The target is a putative zinc ribbon domain-containing protein.

Target sequence: MMKICIACGMPMSQAADFPDGDESKDYCVYCARPDGMMQSYPEKLEGTVAFLMRTQGFDEKAAREVAVRTLAQLPAWKAVRSE

Starting antibody Fv, numbered sequentially along each chain: VH: EVQLVESGGGLVQPGGSLRLSCAASGFTIRLDFMNWVRQAPGKGLEWVGEIYNYSGKDTTHYAESVKGRFTISRDDSKNSLYLQMNSLKTEDTAVYYCARDTFDRGNPESPSGGFDPWGQGTTVTVSS VL: DIVMTQTPLSLSVTPGQPASISCKSSQSLLTSYGINYLNWVLQKPGQSPQRLIYEASKRLSGVPDRFSGSGSGTDFTLKISRVEAEDVGVYYCMQSLTIPTFGQGTKLEIK

The predicted pose of the binder on its target:
Amino acid sequence: MMKICIACGMPMSQAADFPDGDESKDYCVYCARPDGMMQSYPEKLEGTVAFLMRTQGFDEKAAREVAVRTLAQLPAWKAVRSE
Amino acid sequence: EVQLVESGGGLVQPGGSLRLSCAASGFTIRLDFMNWVRQAPGKGLEWVGEIYNYSGKDTTHYAESVKGRFTISRDDSKNSLYLQMNSLKTEDTAVYYCARDTFDRGNPESPSGGFDPWGQGTTVTVSS
Amino acid sequence: DIVMTQTPLSLSVTPGQPASISCKSSQSLLTSYGINYLNWVLQKPGQSPQRLIYEASKRLSGVPDRFSGSGSGTDFTLKISRVEAEDVGVYYCMQSLTIPTFGQGTKLEIK
Repeated sequence: MMKICIACGMPMSQAADFPDGDESKDYCVYCARPDGMMQSYPEKLEGTVAFLMRTQGFDEKAAREVAVRTLAQLPAWKAVRSE
Repeated sequence: EVQLVESGGGLVQPGGSLRLSCAASGFTIRLDFMNWVRQAPGKGLEWVGEIYNYSGKDTTHYAESVKGRFTISRDDSKNSLYLQMNSLKTEDTAVYYCARDTFDRGNPESPSGGFDPWGQGTTVTVSS
Repeated sequence: DIVMTQTPLSLSVTPGQPASISCKSSQSLLTSYGINYLNWVLQKPGQSPQRLIYEASKRLSGVPDRFSGSGSGTDFTLKISRVEAEDVGVYYCMQSLTIPTFGQGTKLEIK
């Protein structure tokens, strides 16, 4: 059964998808910090804004609105954004 | 250590096709944004297109000048990037570089990206 | 697409003297998180491009400290405090906020 990243929703099917290949993690390599810990919400939000601007052509305001909504639906961030 | 090597360039007639390869070493190509950039003789750098992983699926984008004629793909088992060029025009004559985008969704100090490394380039000449 | 405009397009400098290159973007490259998505790239004669500066002002490892980047938003500058013979080549600014686009290039020569 394939794990799904709790912080960004990426399917993790190979060891390379996990931080340092550690398949016990529930978050992916994109959502880890360099030290292997999961990113904070502000860190993940900024990365997601940048990703959306880079890949989807959103201006920053639109990218930020989409990022907030997208992250709010993920297990890692639901408690942070309960209101 | 981190290295990109292009190959497959050559002389081709207008309307022809050519496939470029880019072999990566020192990193896993699957997880990064990979790009093709070209430079016509005596001209500046022009972005051609990109490929990246989004939700487990390869996603591609292209410059308008090549859209519909060029296709970027990669083979994760060979750690290699490809550029299939069809319906070639004389305007496509250039040195073609592959480049890794350092955009790092997992590095909050430097999410911004930029190309590092670049390959050595492979020359495509489209001429009758 | 974000248009990147460099000035000057050509620059001749006496060895040991400073050089300055300007880059302007058609849209702000600064996000509310405080990051400028601006890179400086050098292409030495006969070589492939190499990145020097990212996030407007951060040098890559191995880049001499005589290179410095500054600016924010839409106006950026690359300075070389003391030009050396190995610095010759074409300098490009490049934005990475959206689909990548490059300035026209500034050719640096020693006179």

All structures and binding outcomes described here were computed, and none was measured.

The first trial made the substitution VH p.Arg105Met in CDR-H3. The arginine lay against target Tyr30 and Phe51, with a side-chain hydrogen bond to Tyr30 and a backbone one to target Gln39. Predicted affinity decreased, and the starting design remained the running best. Methionine preserved the packing and the backbone bond but lost the bond to Tyr30, suggesting that arginine's charged tip supplied something a nonpolar chain could not.

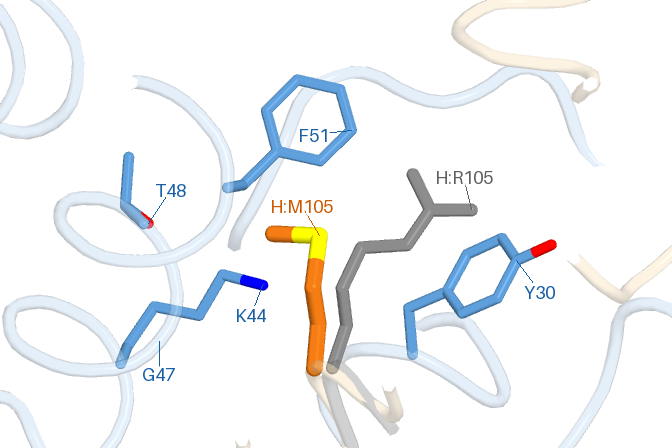
VH p.Arg105Met, with the old side chain in gray, the new one in orange and target residues, including Tyr30 and Phe51, in blue. In every panel, a dashed line is a polar contact in that particular model; the text follows the consensus of the predictions, so the two can differ.

Trial 2 introduced VH p.Gly56Arg at a CDR-H2 glycine that grazed target Pro11. Predicted binding was far weaker, and the substitution was dropped. The variant could not be placed reliably on the target, so its contacts are unknown. The loop may have lacked room for arginine, or needed a backbone shape that glycine adopts more easily.

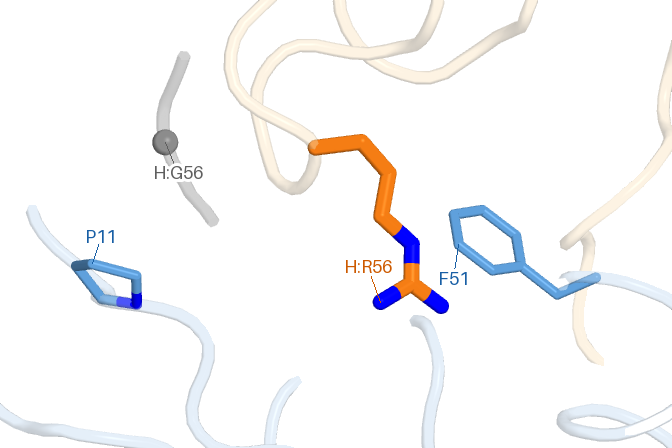
VH p.Gly56Arg overlaid on the earlier design's pose, with target Pro11 and Phe51.

In trial 3, VH p.Pro108Gly replaced a CDR-H3 proline that rested on target Glu43. Predicted affinity was essentially unchanged, and proline stayed. Glycine gave up that packing and only brushed target Gln39, while VH Gly106 gained a backbone hydrogen bond to Gln39. The loss and the gain may have offset each other.

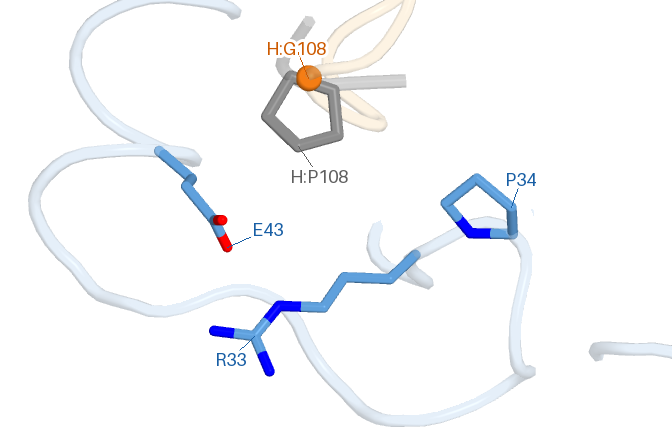
VH p.Pro108Gly with target Arg33, Pro34 and Glu43.

Trial 4 tested VH p.Asp101Leu in CDR-H3, where the aspartate formed a salt bridge with target Arg54. The substitution was predicted to impair binding and was discarded. Leucine hardly reached Arg54, although VH Arg30 gained a hydrogen bond to target Gln14. The likely cost was depriving a positive charge at the interface of one of its acidic partners.

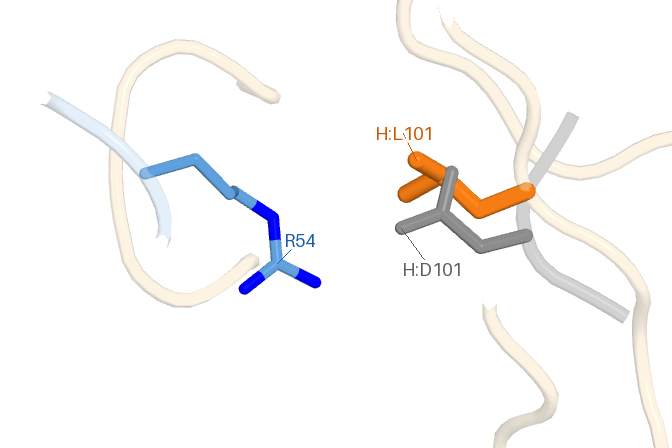
VH p.Asp101Leu beside target Arg54.

Trial 5 made VL p.Leu30Ile at a CDR-L1 residue in marginal contact with target Glu60. The modelled interaction was about as strong as before, so leucine remained. Isoleucine made the same faint contact, as might be expected for an exchange of similar side chains at the edge of an interface.

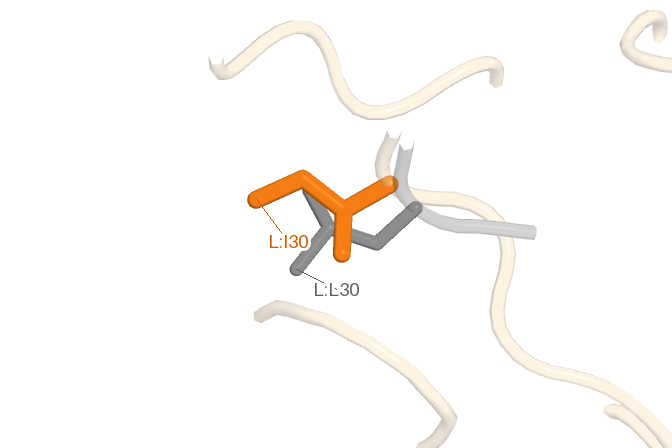
VL p.Leu30Ile, with no target residue near enough to be drawn.

VH p.Gly106Glu, in trial 6, altered a CDR-H3 glycine that lightly touched target Tyr30, Ala32, Arg33, Pro34 and Gln39. Predicted affinity was lower than for the running best, which stood. Glutamate retained only a glancing contact with Pro34. Adding a side chain probably kept the loop from settling close to this stretch of the target.

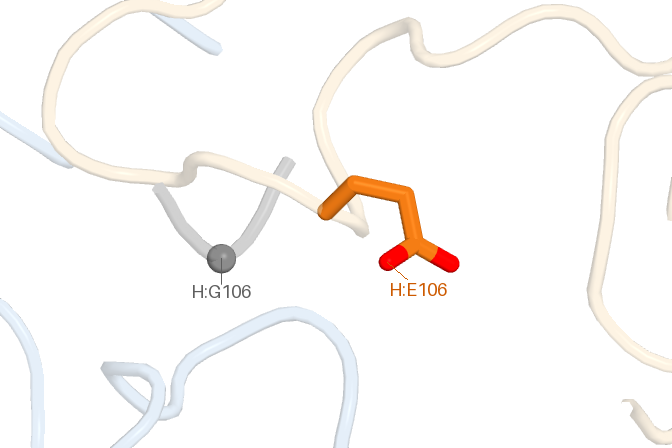
VH p.Gly106Glu, with the old binder overlaid on the new pose and no target residue close enough to show.

Trial 7 introduced VL p.Leu97Phe in CDR-L3. The leucine sat against target Met53, and its backbone formed a hydrogen bond with that of target Arg54. The modelled interaction became much weaker, and leucine was retained. No dependable bound arrangement emerged for the variant. One possibility is that the larger, rigid ring could not fit beside Met53 while the two backbones stayed within bonding distance.

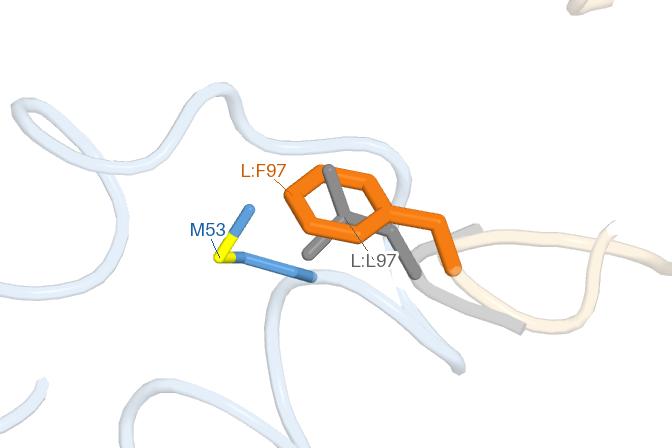
VL p.Leu97Phe beside target Met53.

Trial 8 placed VH p.Gly106Ile at the glycine that skimmed the target between Tyr30 and Gln39. Predicted binding was weaker, and glycine stayed. Isoleucine packed against target Pro34 but lost the other light contacts. Since both a charged and a hydrophobic replacement fared worse, glycine's small size or backbone freedom probably mattered more than polarity.

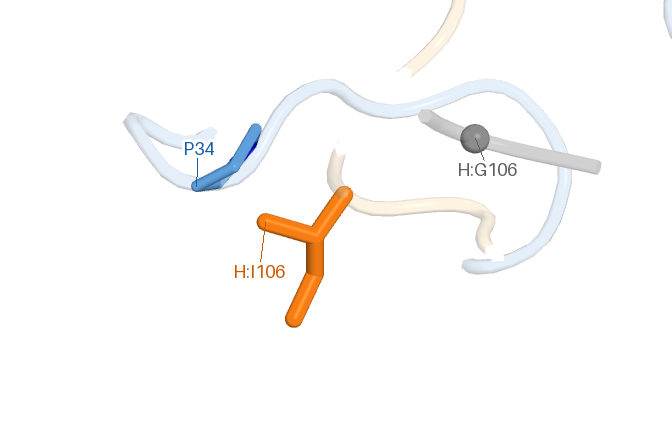
VH p.Gly106Ile near target Pro34, with the old binder overlaid on the new pose.

In trial 9, VH p.Phe103Tyr added a hydroxyl to a CDR-H3 ring lying on target Ala50 and Phe51. This lowered predicted affinity and was not kept. Tyrosine hydrogen-bonded to the backbone of both residues and packed against target Ala50 and Arg54, but no longer against Phe51. A helical backbone already has hydrogen-bond partners, so the new bonds may not have repaid the lost aromatic packing and the cost of taking a hydroxyl out of water.

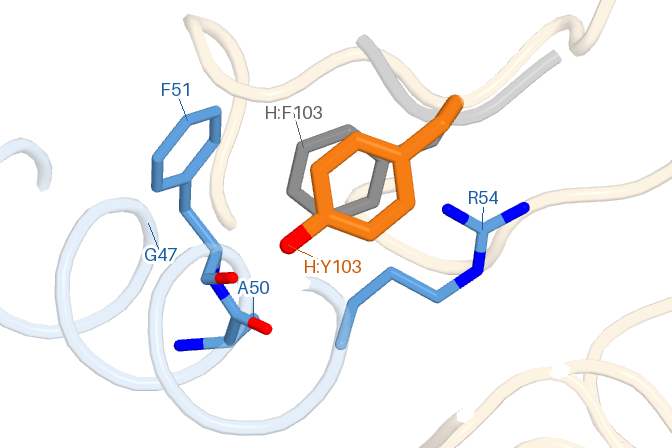
VH p.Phe103Tyr with target Gly47, Ala50, Phe51 and Arg54.

Trial 10 tested VL p.Tyr33Lys in CDR-L1, where the tyrosine leaned on target Glu46. Predicted affinity increased, and the variant became the running best. Lysine also packed against Glu46. Elsewhere, VH Phe103 gained packing with target Arg54 and VH Gly106 a backbone hydrogen bond to target Gln39, while VL Thr31 lost its packing with target Glu60. A positive charge plausibly suited the acidic surface around target Glu43 and Glu46, although no salt bridge appeared.

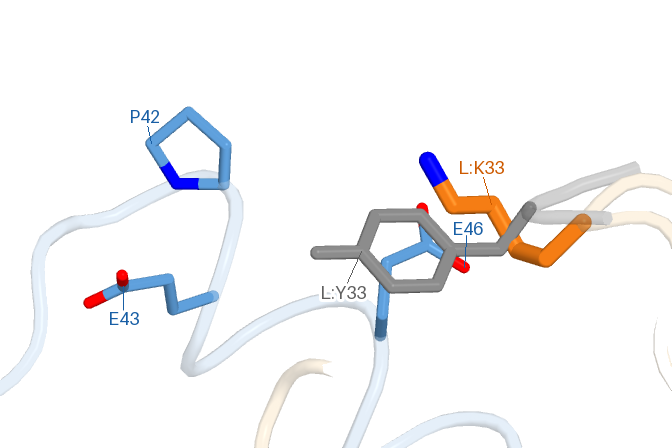
VL p.Tyr33Lys with target Pro42, Glu43 and Glu46.

On that background, trial 11 made VH p.Ser55Leu at a CDR-H2 serine that just reached target Pro11. The substitution was predicted to improve binding and was carried forward. Leucine lay against target Gly9. Because glycine leaves its backbone exposed, the larger nonpolar side chain probably covered a surface that serine had left open.

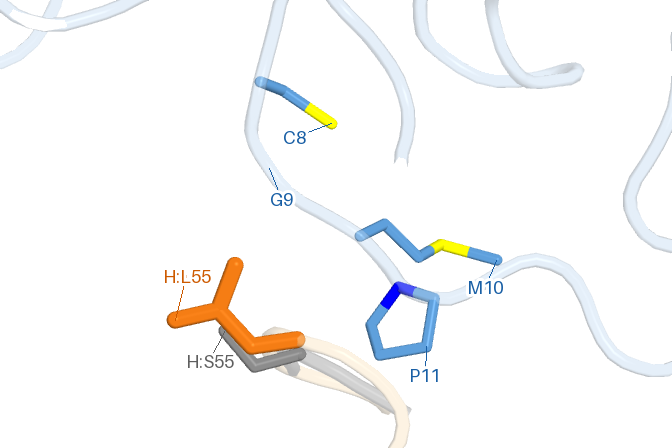
VH p.Ser55Leu with target Cys8, Gly9, Met10 and Pro11.

Trial 12 introduced VH p.Tyr54Asp at the neighboring tyrosine, which contacted target Phe51. There was little change in predicted affinity, and the running best kept tyrosine. Aspartate still packed against Phe51, suggesting that the ring was dispensable, though the contacts do not explain why so different a residue was tolerated.

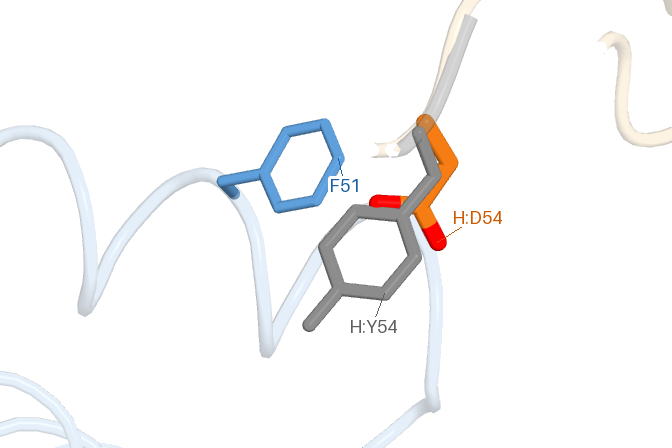
VH p.Tyr54Asp beside target Phe51.

In trial 13, VH p.Pro108Ala replaced the proline resting on target Glu43. The modelled interaction got stronger, and alanine joined the running best. It packed against Glu43 too, so the contacts alone give no explanation. Alanine may have eased proline's constraint on the loop while preserving a contact that the more flexible glycine had lost.

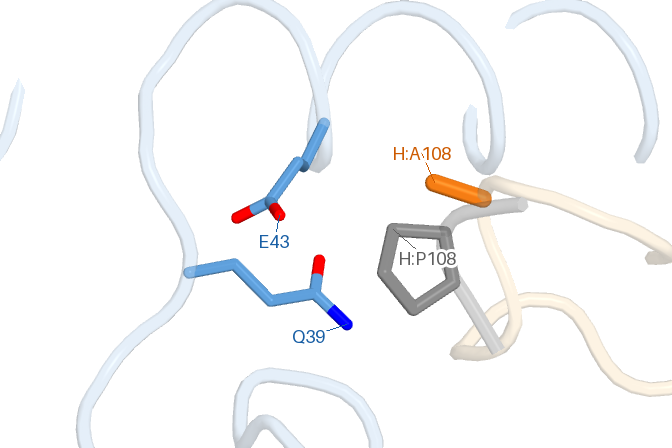
VH p.Pro108Ala with target Gln39 and Glu43.

Trial 14 made VH p.Ala108Tyr at that alanine, whose packing partner was target Glu43. Predicted binding was comparable, and alanine stayed. Tyrosine spread across target Arg33, Gln39 and Glu43. Covering these polar side chains may have cost as much in lost hydration as it returned in packing.

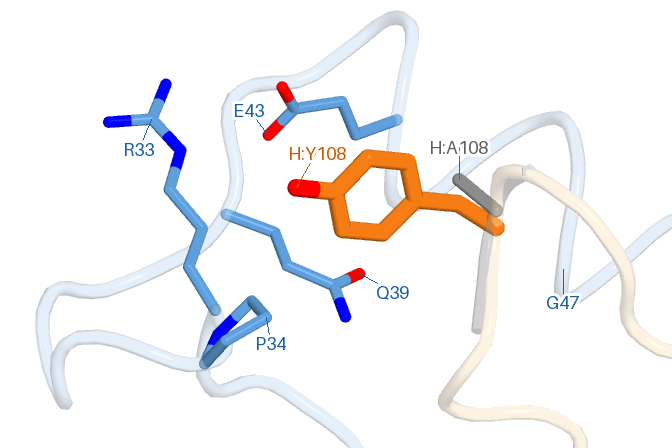
VH p.Ala108Tyr with target residues including Arg33, Gln39 and Glu43.

VH p.Tyr52Phe, in trial 15, removed the hydroxyl from a CDR-H2 ring set against target Phe51 and Thr55. Predicted affinity held steady, and the substitution was not adopted. Phenylalanine made both contacts, implying that the hydroxyl contributed little.

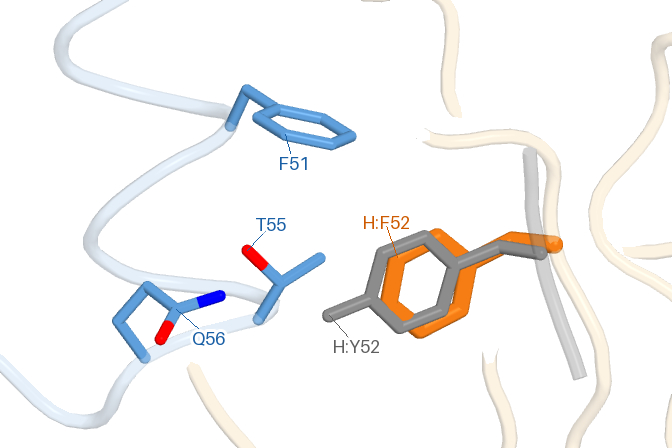
VH p.Tyr52Phe with target Phe51, Thr55 and Gln56.

Trial 16 tested VL p.Tyr37Phe at a CDR-L1 tyrosine that, in the running best, only grazed target Ala50. The modelled interaction was much the same, and tyrosine remained. Phenylalanine had no consistent contact with the target, while VL Ser32 gained a hydrogen bond to target Arg64. The original contact was probably too slight for its loss to matter.

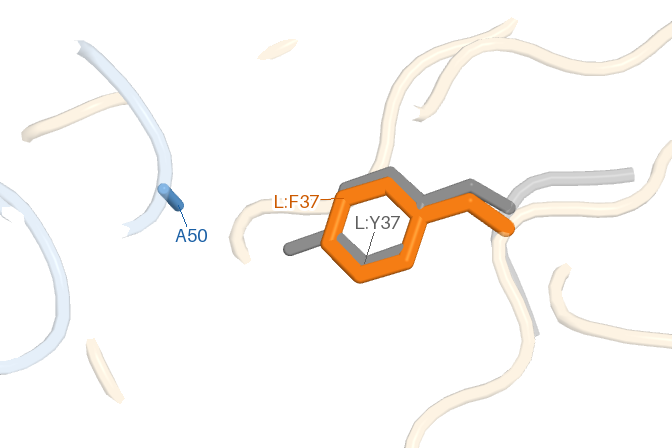
VL p.Tyr37Phe with target Ala50.

The best design overall came from trial 13 and combined VH p.Ser55Leu/p.Pro108Ala with VL p.Tyr33Lys. Its predicted affinity was much higher than that of the starting design, and its interface was modelled with confidence.

Final sequence: VH: EVQLVESGGGLVQPGGSLRLSCAASGFTIRLDFMNWVRQAPGKGLEWVGEIYNYLGKDTTHYAESVKGRFTISRDDSKNSLYLQMNSLKTEDTAVYYCARDTFDRGNAESPSGGFDPWGQGTTVTVSS VL: DIVMTQTPLSLSVTPGQPASISCKSSQSLLTSKGINYLNWVLQKPGQSPQRLIYEASKRLSGVPDRFSGSGSGTDFTLKISRVEAEDVGVYYCMQSLTIPTFGQGTKLEIK

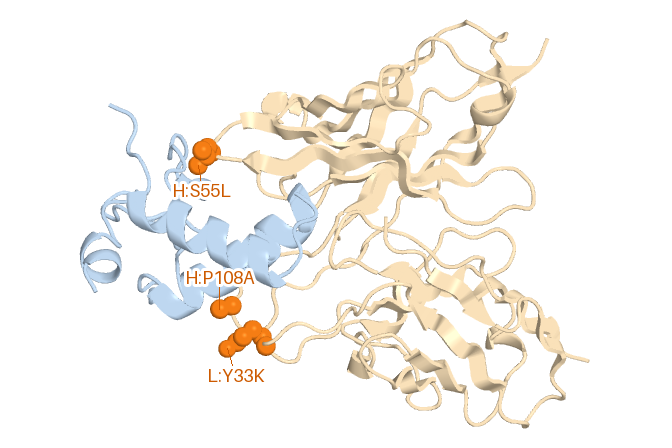
The whole final complex, with the target in pale blue, the binder in pale orange and the side chains that differ from the start as orange spheres.

The predictions favor a binder centered on the target's helical surface from Ala50 to Thr55. Aromatic rings at VH Phe33, Tyr52 and Phe103 gathered around target Phe51, the acidic VH Glu50 and Asp101 paired with target Arg54, and VL Leu97 fitted against target Met53. Beside target Tyr30, VH Arg105 was preferred to methionine. Around this core, the predictions favor lysine at VL 33 near target Glu46, leucine at VH 55 over target Gly9, and alanine at VH 108 against target Glu43, where tyrosine did about as well.

They argue against replacing VH Gly56 or Gly106 with large side chains, exchanging the acid at VH 101 for a nonpolar residue, adding a hydroxyl to VH Phe103, or putting an aromatic ring at VL 97. Extra hydrogen bonds or broader packing did not by themselves ensure stronger predicted binding.